# Nanobody substitutions against a Bordetella lysozyme inhibitor domain

The target is the C-type lysozyme inhibitor domain-containing protein from Bordetella.

Target sequence: MFVAAQAPEAPVYLECIVDRPNRKYPFKVTIDEQHQFVTFEDSGSNFVYRLPATFSASTVSFIYERYGSGPAYQISRVDLSVKETFAAVGQTSPGKCSMQKVEKRAF

The binder is a nanobody, and residues in both chains are numbered sequentially as shown, not by an antibody scheme.

Starting design: QVQLVESGGGLVRTGGSLRLSCAASGSSFRLEYAKWYRQAPGLQREWIATIADPEHIKYASSVEGRFTGSRENEETVYLYLNNLEPEDTAVYYCEVTLWYTDESYWGQGTQVTVSS

The predicted pose of the binder on its target:
């Protein structure tokens, strides 16, 4: 009998770049599967948002929007690809994320 | 096409208040966030505030506690300037960032003059 895999105990830190039609859009996201949210940092404003996230075996999904506008994200847990969707205008942009090393301290 | 309109500047006495507004207009645009800057003659442009929504507003230390940003909709951002002093005299600029077009726009600026 196999025991199901447990959710990671520590957050996963990612840096992502999305290829929008007019420019590359970088953002940082911290994935907290234990608590079922992500922490999204927008590079333009530098604001940080705590967003509820949906986890499947292969993806993490969340929505970053205000006043009815803004993108939805789907990040692959397998290869760290990301898809950004602005549903209101039918715009979808691909991207990639990479794992970020957390700086270790002696104390 | 997108048109950026800044308003609310003027001449005010020390201790007075002004409300600046920044609005982008045009078909199919949506405001993501705005930044406020100011520039006094002969000085570098200074960032003073960033406003995305009521829970996400940042201020430069030089204006924190005296200036208040607000936003209530997709189209307009305000900056309330309180307890104004002559050193606040500058041209105030708004830089807006829009969803969908993924572009930023600057206004021509609005003059604020604080007299003693």
């Amino acid at each position: 009998m196999f025991v199901a895999a447990q959710a990671p105990e520590a957050p996963v830190y990612l840096e992502c770049i999305v290829d929008r039609p007019n420019r590359k859009y970088p953002f940082k996201v911290t994935i907290d599967e234990q608590h079922q949210f992500v922490t999204f940092e927008d590079s333009g404003s530098n604001f940080v948002y705590r967003l509820p996230a949906t986890f499947s075996a292969s993806t993490v999904s969340f929505i970053y929007e205000r006043y009815g506008s803004g993108p939805a994200y789907q990040i692959s847990r397998v290869d760290l690809s990301v898809k950004e969707t602005f549903a209101a205008v039918g715009q979808t942009s691909p991207g990639k994320c990479s794992m970020q090393k957390v700086e270790k301290r002696a104390f | 096409q997108v048109q950026l309109v800044e308003s609310g500047g003027g001449l005010v006495r020390t201790g007075g208040s002004l409300r600046l507004s920044c609005a982008a207009s045009g078909s199919s645009f949506r405001l993501e966030y705005a930044k406020w800057y100011r520039q006094a003659p002969g000085l570098q442009r200074e960032w003073i505030a960033t406003i995305a929504d009521p829970e996400h507003i940042k201020y430069a230390s030089s204006v924190e506690g005296r200036f208040t940003g607000s936003r209530e909709n997709e189209e307009t951002v305000y900056l309330y300037l309180n307890n104004l002093e002559p050193e606040d005299t500058a041209v105030y600029y708004c830089e807006v960032t829009l969803w969908y077009t993924d572009e930023s726009y600057w206004g021509q600026g609005t003059q604020v003059t604080v007299s003693s």

Structures and outcomes alike are computed by a structure prediction model, not measured, and no experiment confirms any of them.

## 1. H56→I

Candidate 1 carries one substitution, H56→I, in the binder's CDR2. It is predicted to impair binding severely, so the baseline remains the starting design. There, H56 packs against the target's F47 and Y49, and its side chain hydrogen-bonds to the backbone of the target's V48. The model does not place I56 with any confidence, so its new contacts cannot be read. Isoleucine is greasy enough to sit beside aromatic rings, but its side chain cannot hydrogen-bond, and losing that bond to V48 is a likely part of the cost.

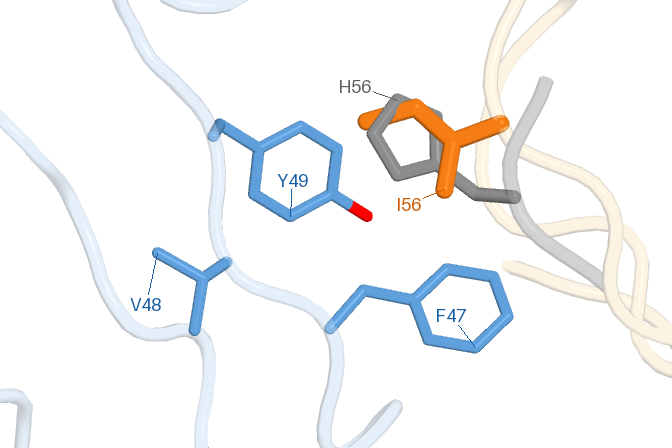
Close-up of H56→I, with the old side chain in gray, the new one in orange and the target's F47, V48 and Y49 in blue. Here and below, any dashes link polar atoms that lie close in one sampled model; some don't hold up in repeat predictions, and the text doesn't count them.

## 2. I57→S

Candidate 2 makes the substitution I57→S, next door in CDR2. Predicted affinity falls steeply, and the baseline stands. The contacts explain little of this: I57 only grazes the target's F47 to begin with, and S57 has no dependable position in the model. Serine is smaller and more polar than isoleucine, so one inference is that this position needs a greasy side chain more for the binder's own loop than for the target.

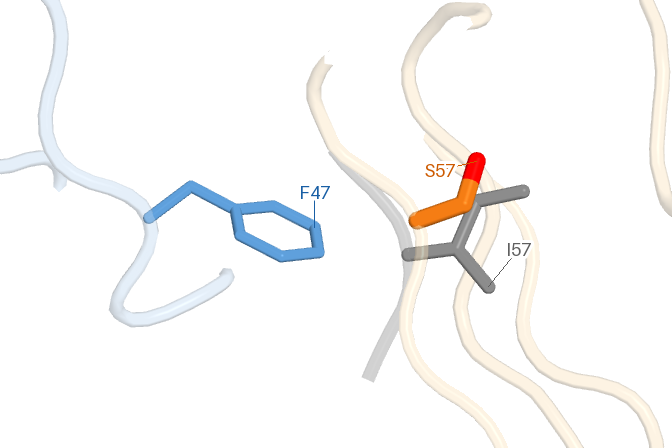
Close-up of I57→S, showing the old and new side chains near the target's F47.

## 3. Y33→R

Candidate 3 tests Y33→R in CDR1. Predicted affinity holds level, and without a gain the substitution is not carried forward. In the baseline, the side chain of Y33 hydrogen-bonds to the backbone of the target's G44 and packs on G44 and S45. R33 gives up the hydrogen bond and the contact with S45 but still lies against G44. Arginine is also a large side chain, and the cover it keeps over G44 may be enough to offset what is lost.

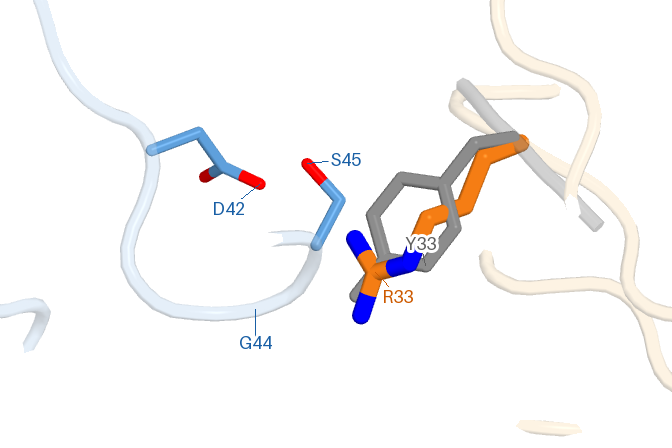
Close-up of Y33→R, with the target's D42, G44 and S45 drawn.

## 4. L31→M

Candidate 4 carries L31→M, also in CDR1. It is predicted to improve binding, and it becomes the new baseline. Neither L31 nor M31 makes a steady contact with the target, so any benefit has to be indirect. Nearby, the binder's E32 gains a salt bridge with the target's R66, while the binder's D53 stops packing on the target's Y67. The new pairing of opposite charges may account for the gain, but nothing in the contacts shows how methionine would bring it about.

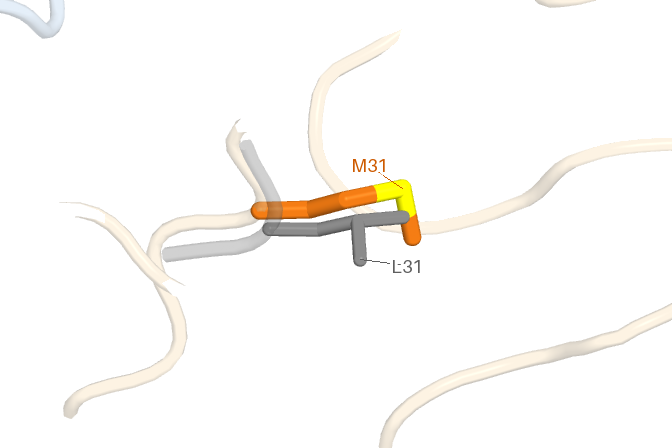
Close-up of L31→M, where no target residue lies close enough to be drawn.

## 5. H56→Y

Candidate 5 returns to CDR2 with H56→Y. Predicted affinity drops sharply, and the baseline keeps its histidine. As before, H56 packs on the target's F47 and Y49 and bonds to the backbone of V48, whereas the model cannot settle on a place for Y56. Tyrosine is aromatic and able to hydrogen-bond, so those two properties are evidently not sufficient here. It is also larger than histidine, and the space beside F47 and Y49 may not accommodate the extra bulk.

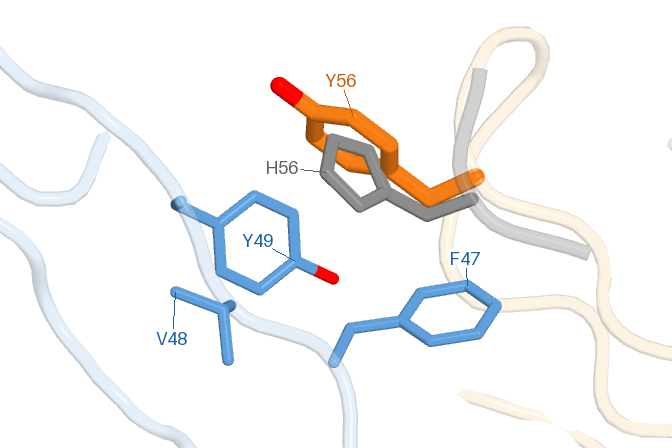
Close-up of H56→Y, with the target's F47, V48 and Y49 drawn.

## 6. E32→K

Candidate 6 reverses a charge in CDR1 with E32→K. It is predicted to improve binding, and K32 joins M31 in the baseline. The old E32 has mixed surroundings: it forms a salt bridge with the target's R66 and hydrogen-bonds to Y64, yet it sits close to the target's D42, which is also negative. K32 gives up the R66 contacts, forms a salt bridge with D42 and packs on Y64. Turning a repulsion into an attraction is the likeliest reason for the gain. Around it, the binder's D53 packs on the target's Y67 again, the binder's R71 is no longer close to the like-charged R66, and the binder's E74 loses a hydrogen bond to S69.

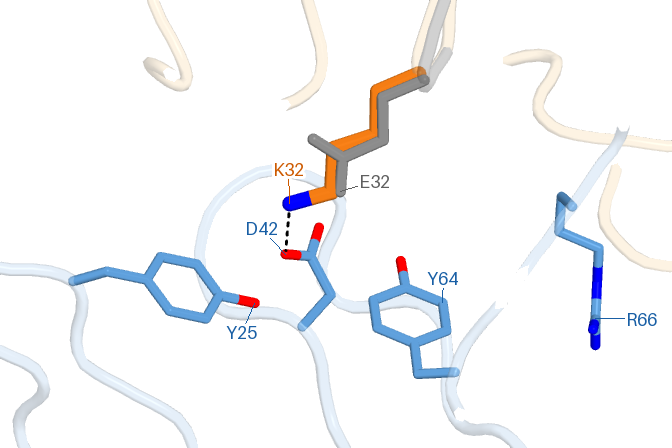
Close-up of E32→K, with the target's Y25, D42, Y64 and R66 drawn.

## 7. Y33→R + D102→Y

Candidate 7 pairs Y33→R in CDR1 with D102→Y in CDR3. Together they are predicted to impair binding, and neither is kept. R33 now forms a salt bridge with the target's D42 but again loses the hydrogen bond to G44. At the other position, D102 holds a salt bridge with the target's R20, and Y102 replaces it with packing on R20, R23, Y25 and F86 and a hydrogen bond to E84. Y33→R on its own was neutral in an earlier baseline, so the lost negative charge beside two arginines is a reasonable suspect. The pair does not prove it.

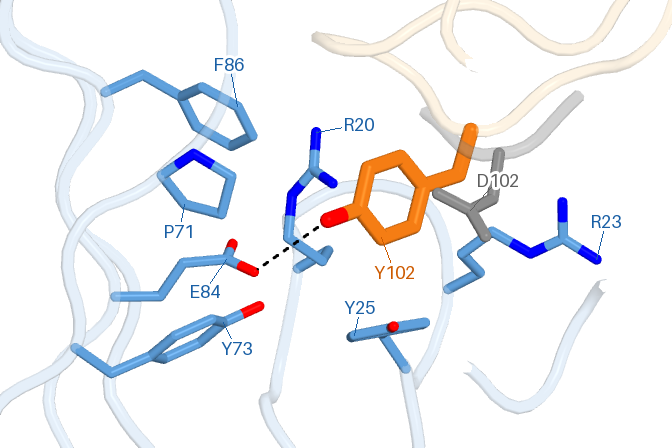
Close-up of D102→Y, with the target's R20, R23, Y25, P71, Y73, E84 and F86 drawn.

## 8. D53→T + Y100→K

Candidate 8 combines D53→T in CDR2 with Y100→K in CDR3. Predicted affinity falls heavily, and the baseline is unchanged. D53 forms a salt bridge with the target's R66 and packs on R66 and Y67, while Y100 packs on the target's F86 and V89. The model places neither T53 nor K100 reliably. Threonine has no charge to offer R66, and lysine has no aromatic ring to lay on F86, so either could be costly. This candidate cannot divide the blame.

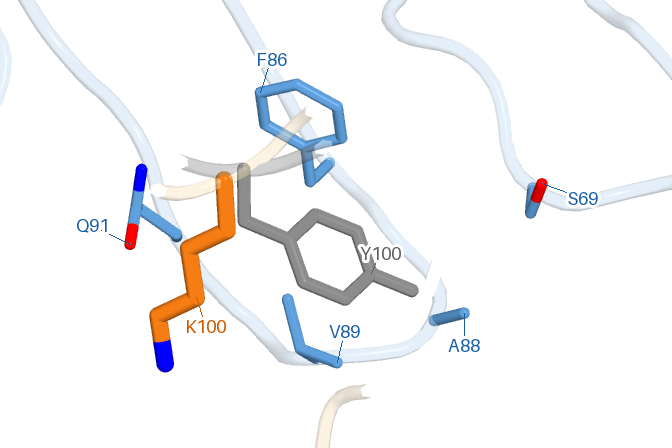
Close-up of Y100→K, with the target's S69, F86, A88, V89 and Q91 drawn.

## 9. I57→Y + Y100→K

Candidate 9 joins I57→Y in CDR2 to Y100→K in CDR3. The pair is predicted to impair binding badly, and the baseline stays put. Y57 brushes the target's F47 just as lightly as I57 does. K100 changes more, trading its packing on the target's F86 and V89 for packing on Q91. The binder's D102 also gains a salt bridge with the target's R23, which does not rescue the design. Losing an aromatic contact with F86 fits the fall, but Y57 could contribute as well, since a change there need not show in the contacts.

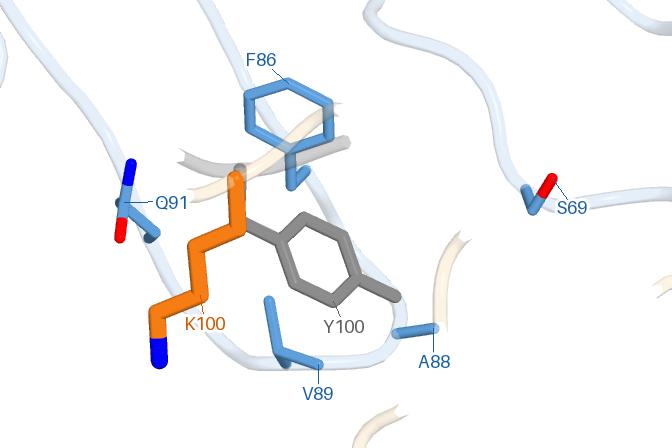
Close-up of Y100→K alongside I57→Y, with the target's S69, F86, A88, V89 and Q91 drawn.

## 10. H56→W

Candidate 10 places the largest aromatic side chain at position 56, H56→W. Predicted affinity collapses, and histidine stays in the baseline. H56 still packs on the target's F47 and Y49 and bonds to the backbone of V48, and W56 has no trustworthy placement. Tryptophan is bulkier still than tyrosine, so its size is again the simplest explanation, though without a clear position for the side chain this remains a guess.

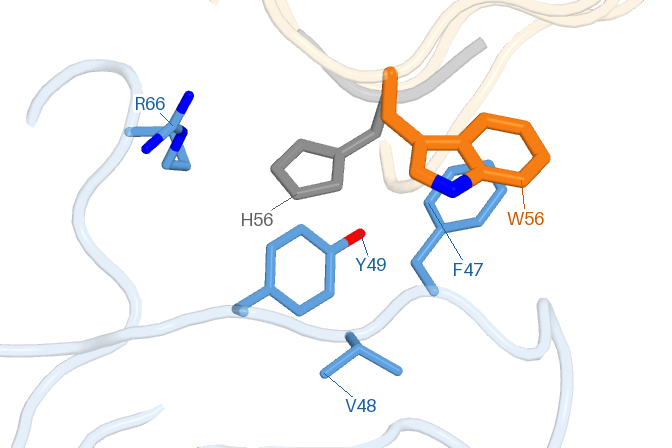
Close-up of H56→W, with the target's F47, V48, Y49 and R66 drawn.

## 11. S28→I

Candidate 11 substitutes S28→I in CDR1. Predicted affinity stays where it is, and the baseline does not change. Neither side chain makes a steady contact with the target, and no other contact shifts. Exchanging a small polar residue for a larger greasy one therefore seems to matter little at a position the target does not touch.

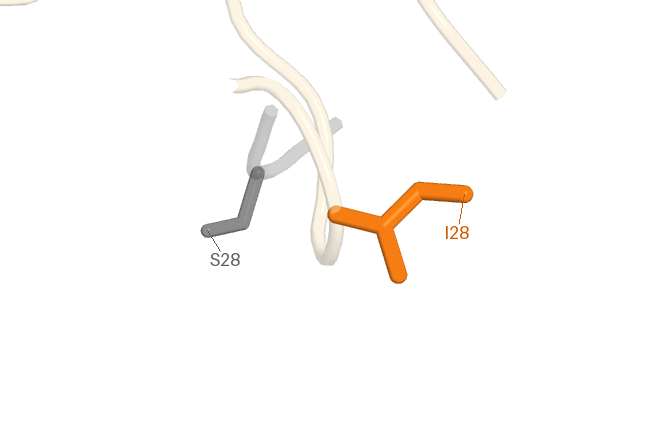
Close-up of S28→I, where no target residue lies close enough to be drawn.

## 12. R30→H

Candidate 12 carries R30→H in CDR1. The prediction registers no real difference, and R30 remains. R30 packs on the target's S69, while the smaller H30 only skims it. The binder's E74 picks up a hydrogen bond to the same serine, which may balance the weaker touch. Either way, arginine's charge appears to earn little here.

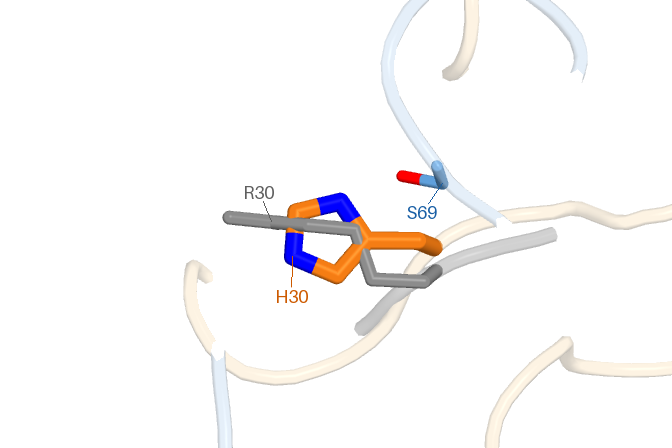
Close-up of R30→H, with the target's S69 drawn.

## 13. A52→P

Candidate 13 makes the substitution A52→P in CDR2. It is predicted to impair binding drastically, and alanine is retained. P52 packs on the target's F47 just as A52 does, so the damage appears elsewhere. The side chain of H56 loses its hydrogen bond to the backbone of the target's V48, K58 loses one to the backbone of S45, and D53 no longer packs on Y67. New contacts, from E74 to S69 and from D102 to R23, do not make up for this. Proline is larger and more rigid than alanine, and it probably disturbs the loop that holds these neighbors in place.

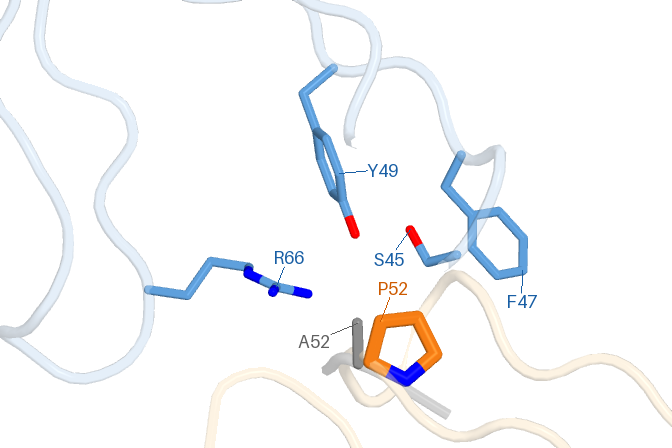
Close-up of A52→P, with the target's S45, F47, Y49 and R66 drawn.

## 14. Y33→T

Candidate 14 tries Y33→T in CDR1. Predicted affinity falls, and tyrosine stays. Y33 hydrogen-bonds to the backbone of the target's G44 and packs on G44 and S45, whereas T33 makes only passing contact with S45. Beside it, K32 stops packing on the target's Y64. Threonine is probably too short to cover this patch, which also fits the neutral result for the much longer arginine when it was tried alone.

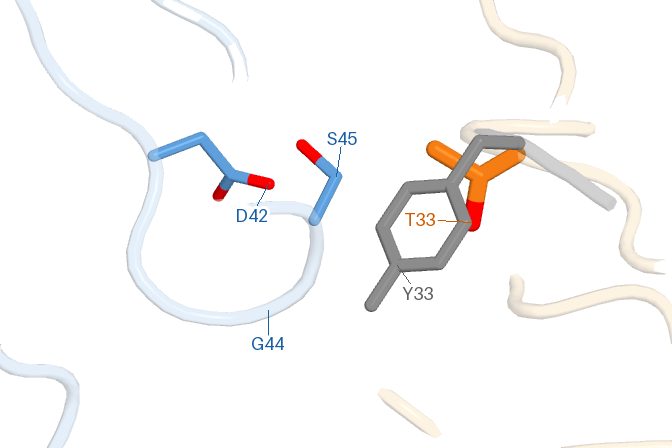
Close-up of Y33→T, with the target's D42, G44 and S45 drawn.

## 15. R30→G + D102→E

Candidate 15 pairs R30→G in CDR1 with D102→E in CDR3. Together they are predicted to improve binding, and both enter the baseline. G30 barely reaches the target's S69, where R30 packed on it. E102 keeps the salt bridge with the target's R20 and the packing on R23, but loses a backbone hydrogen bond to R23 and the contact with Y25. Elsewhere, the binder's F29 now packs on the target's V89, D53 hydrogen-bonds to Y49, and Y100 packs on R20. The gain may come from these new contacts, but the pair does not show which substitution produces them.

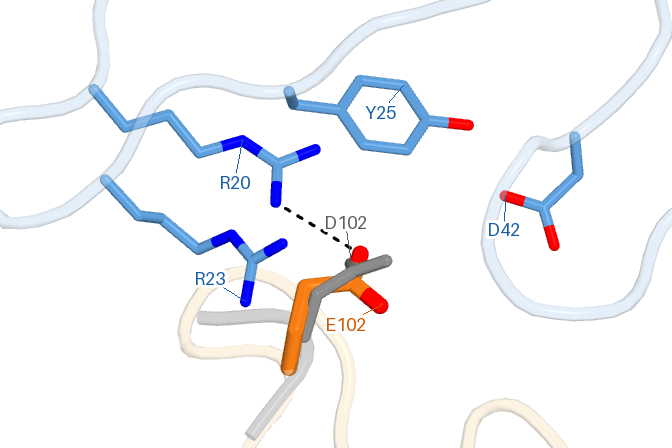
Close-up of D102→E, with the target's R20, R23, Y25 and D42 drawn.

## 16. S28→N + I57→L

Candidate 16 combines S28→N in CDR1 with I57→L in CDR2. Predicted affinity is essentially unmoved, and neither substitution is adopted. N28 touches the target's V89 as faintly as S28 does, and L57 grazes F47 much like I57. The one recorded loss is the hydrogen bond from D53 to the target's Y49, which evidently costs little here. Leucine is as greasy as isoleucine and similar in size, which may be why position 57 accepts it.

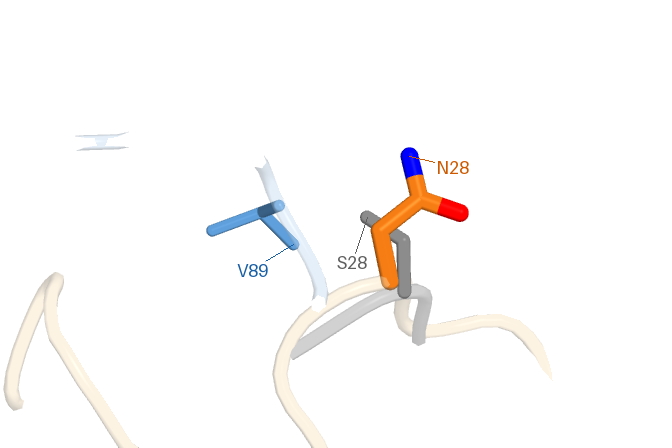
Close-up of S28→N, with the target's V89 drawn.

## 17. W99→F

Candidate 17 substitutes W99→F in CDR3. The prediction is a near tie, so tryptophan stays. Both side chains pack on the same target residues: Y64, R66, S69, G70, P71 and F86. The hydrogen bond from D53 to the target's Y49 disappears again, and K32 begins to pack on D42. Phenylalanine is smaller but still aromatic and greasy, and that seems to be enough to fill this part of the interface.

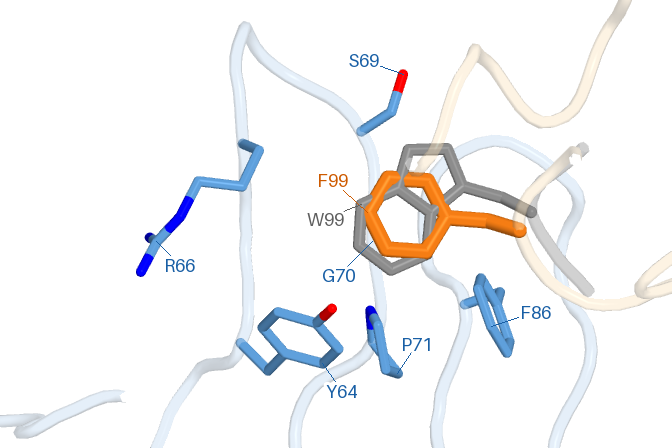
Close-up of W99→F, with the target's Y64, R66, S69, G70, P71 and F86 drawn.

## 18. G30→A

Candidate 18 adds a single methyl group in CDR1, G30→A. It is predicted to impair binding, and glycine is kept. Both residues barely meet the target's S69, so the direct contact explains nothing. What changes is nearby: F29 no longer packs on the target's V89, and Y100 loses its backbone hydrogen bond to R20, although it gains packing on V89. D53 also loses its bond to Y49, but that loss came without a penalty in the two previous candidates. Even a small side chain at position 30 may be enough to disturb its neighbors.

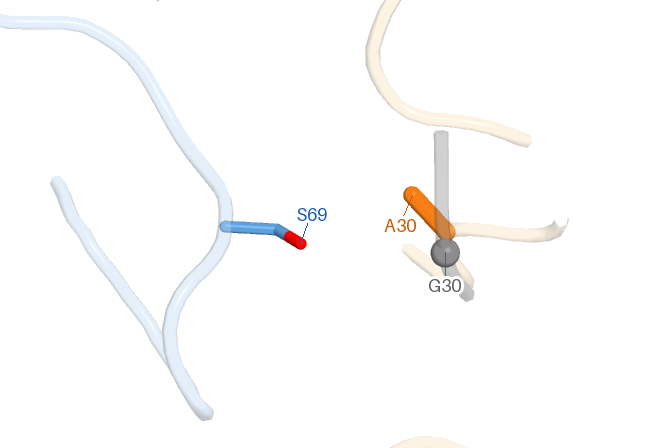
Close-up of G30→A, with the target's S69 drawn.

## The resulting design

The best design is the baseline set by candidate 15. It differs from the starting design by R30→G, L31→M, E32→K and D102→E, and its predicted affinity is far higher.

Final design: QVQLVESGGGLVRTGGSLRLSCAASGSSFGMKYAKWYRQAPGLQREWIATIADPEHIKYASSVEGRFTGSRENEETVYLYLNNLEPEDTAVYYCEVTLWYTEESYWGQGTQVTVSS

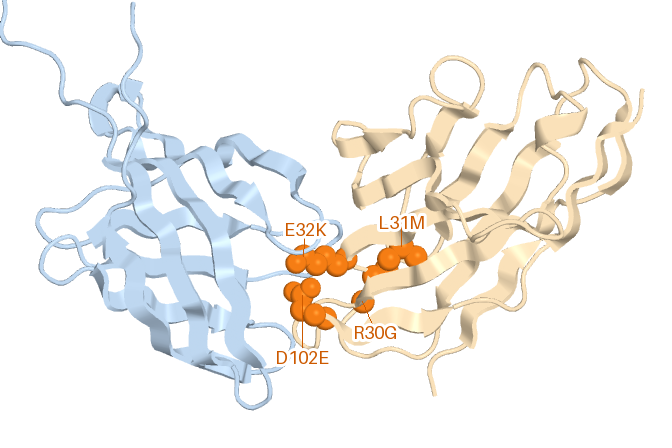
The whole final complex, with the target in pale blue, the binder in pale orange and the side chains that differ from the starting design as orange spheres.

## What this target wants from a binder

The predictions favor a binder that matches the target's charges at a few points and fills the space between them with well-sized, mostly aromatic side chains.

Charge comes first. The target's D42 favors a positive partner, and K32 supplies it. The target's R20 and R23 favor an acid at position 102. Glutamate is the current choice, although it was tested only together with R30→G, and the uncharged tyrosine failed only in company with Y33→R. The target's R66 pairs with D53, which is worth keeping, though its one replacement was also tested in a pair.

The target's F47 and Y49 favor histidine at position 56, the most exacting position examined. Isoleucine, tyrosine and tryptophan all bring large predicted losses, so neither greasiness nor an aromatic ring can stand in for histidine's modest size combined with its bond to the backbone of V48. Nearby, position 52 favors small, flexible alanine over proline. Position 57 hardly touches the target but appears to need a greasy side chain: serine is very costly, leucine seems acceptable, and tyrosine is unresolved.

The surface formed by the target's Y64, P71 and F86 favors a broad aromatic at position 99, where tryptophan and phenylalanine are nearly equivalent. Tyrosine at position 100 packs on R20, F86 and Q91. Lysine there features in two large losses, never alone, so it is best avoided but not conclusively ruled out. Over G44 and S45, position 33 favors a side chain with reach: tyrosine serves well, threonine falls short, and arginine alone is neutral.

Position 30 favors glycine over alanine in the final setting, even though it scarcely touches the target. Position 28 tolerates change and offers little to gain. The benefit of methionine at position 31 is predicted but poorly explained, so it is better kept than turned into a rule.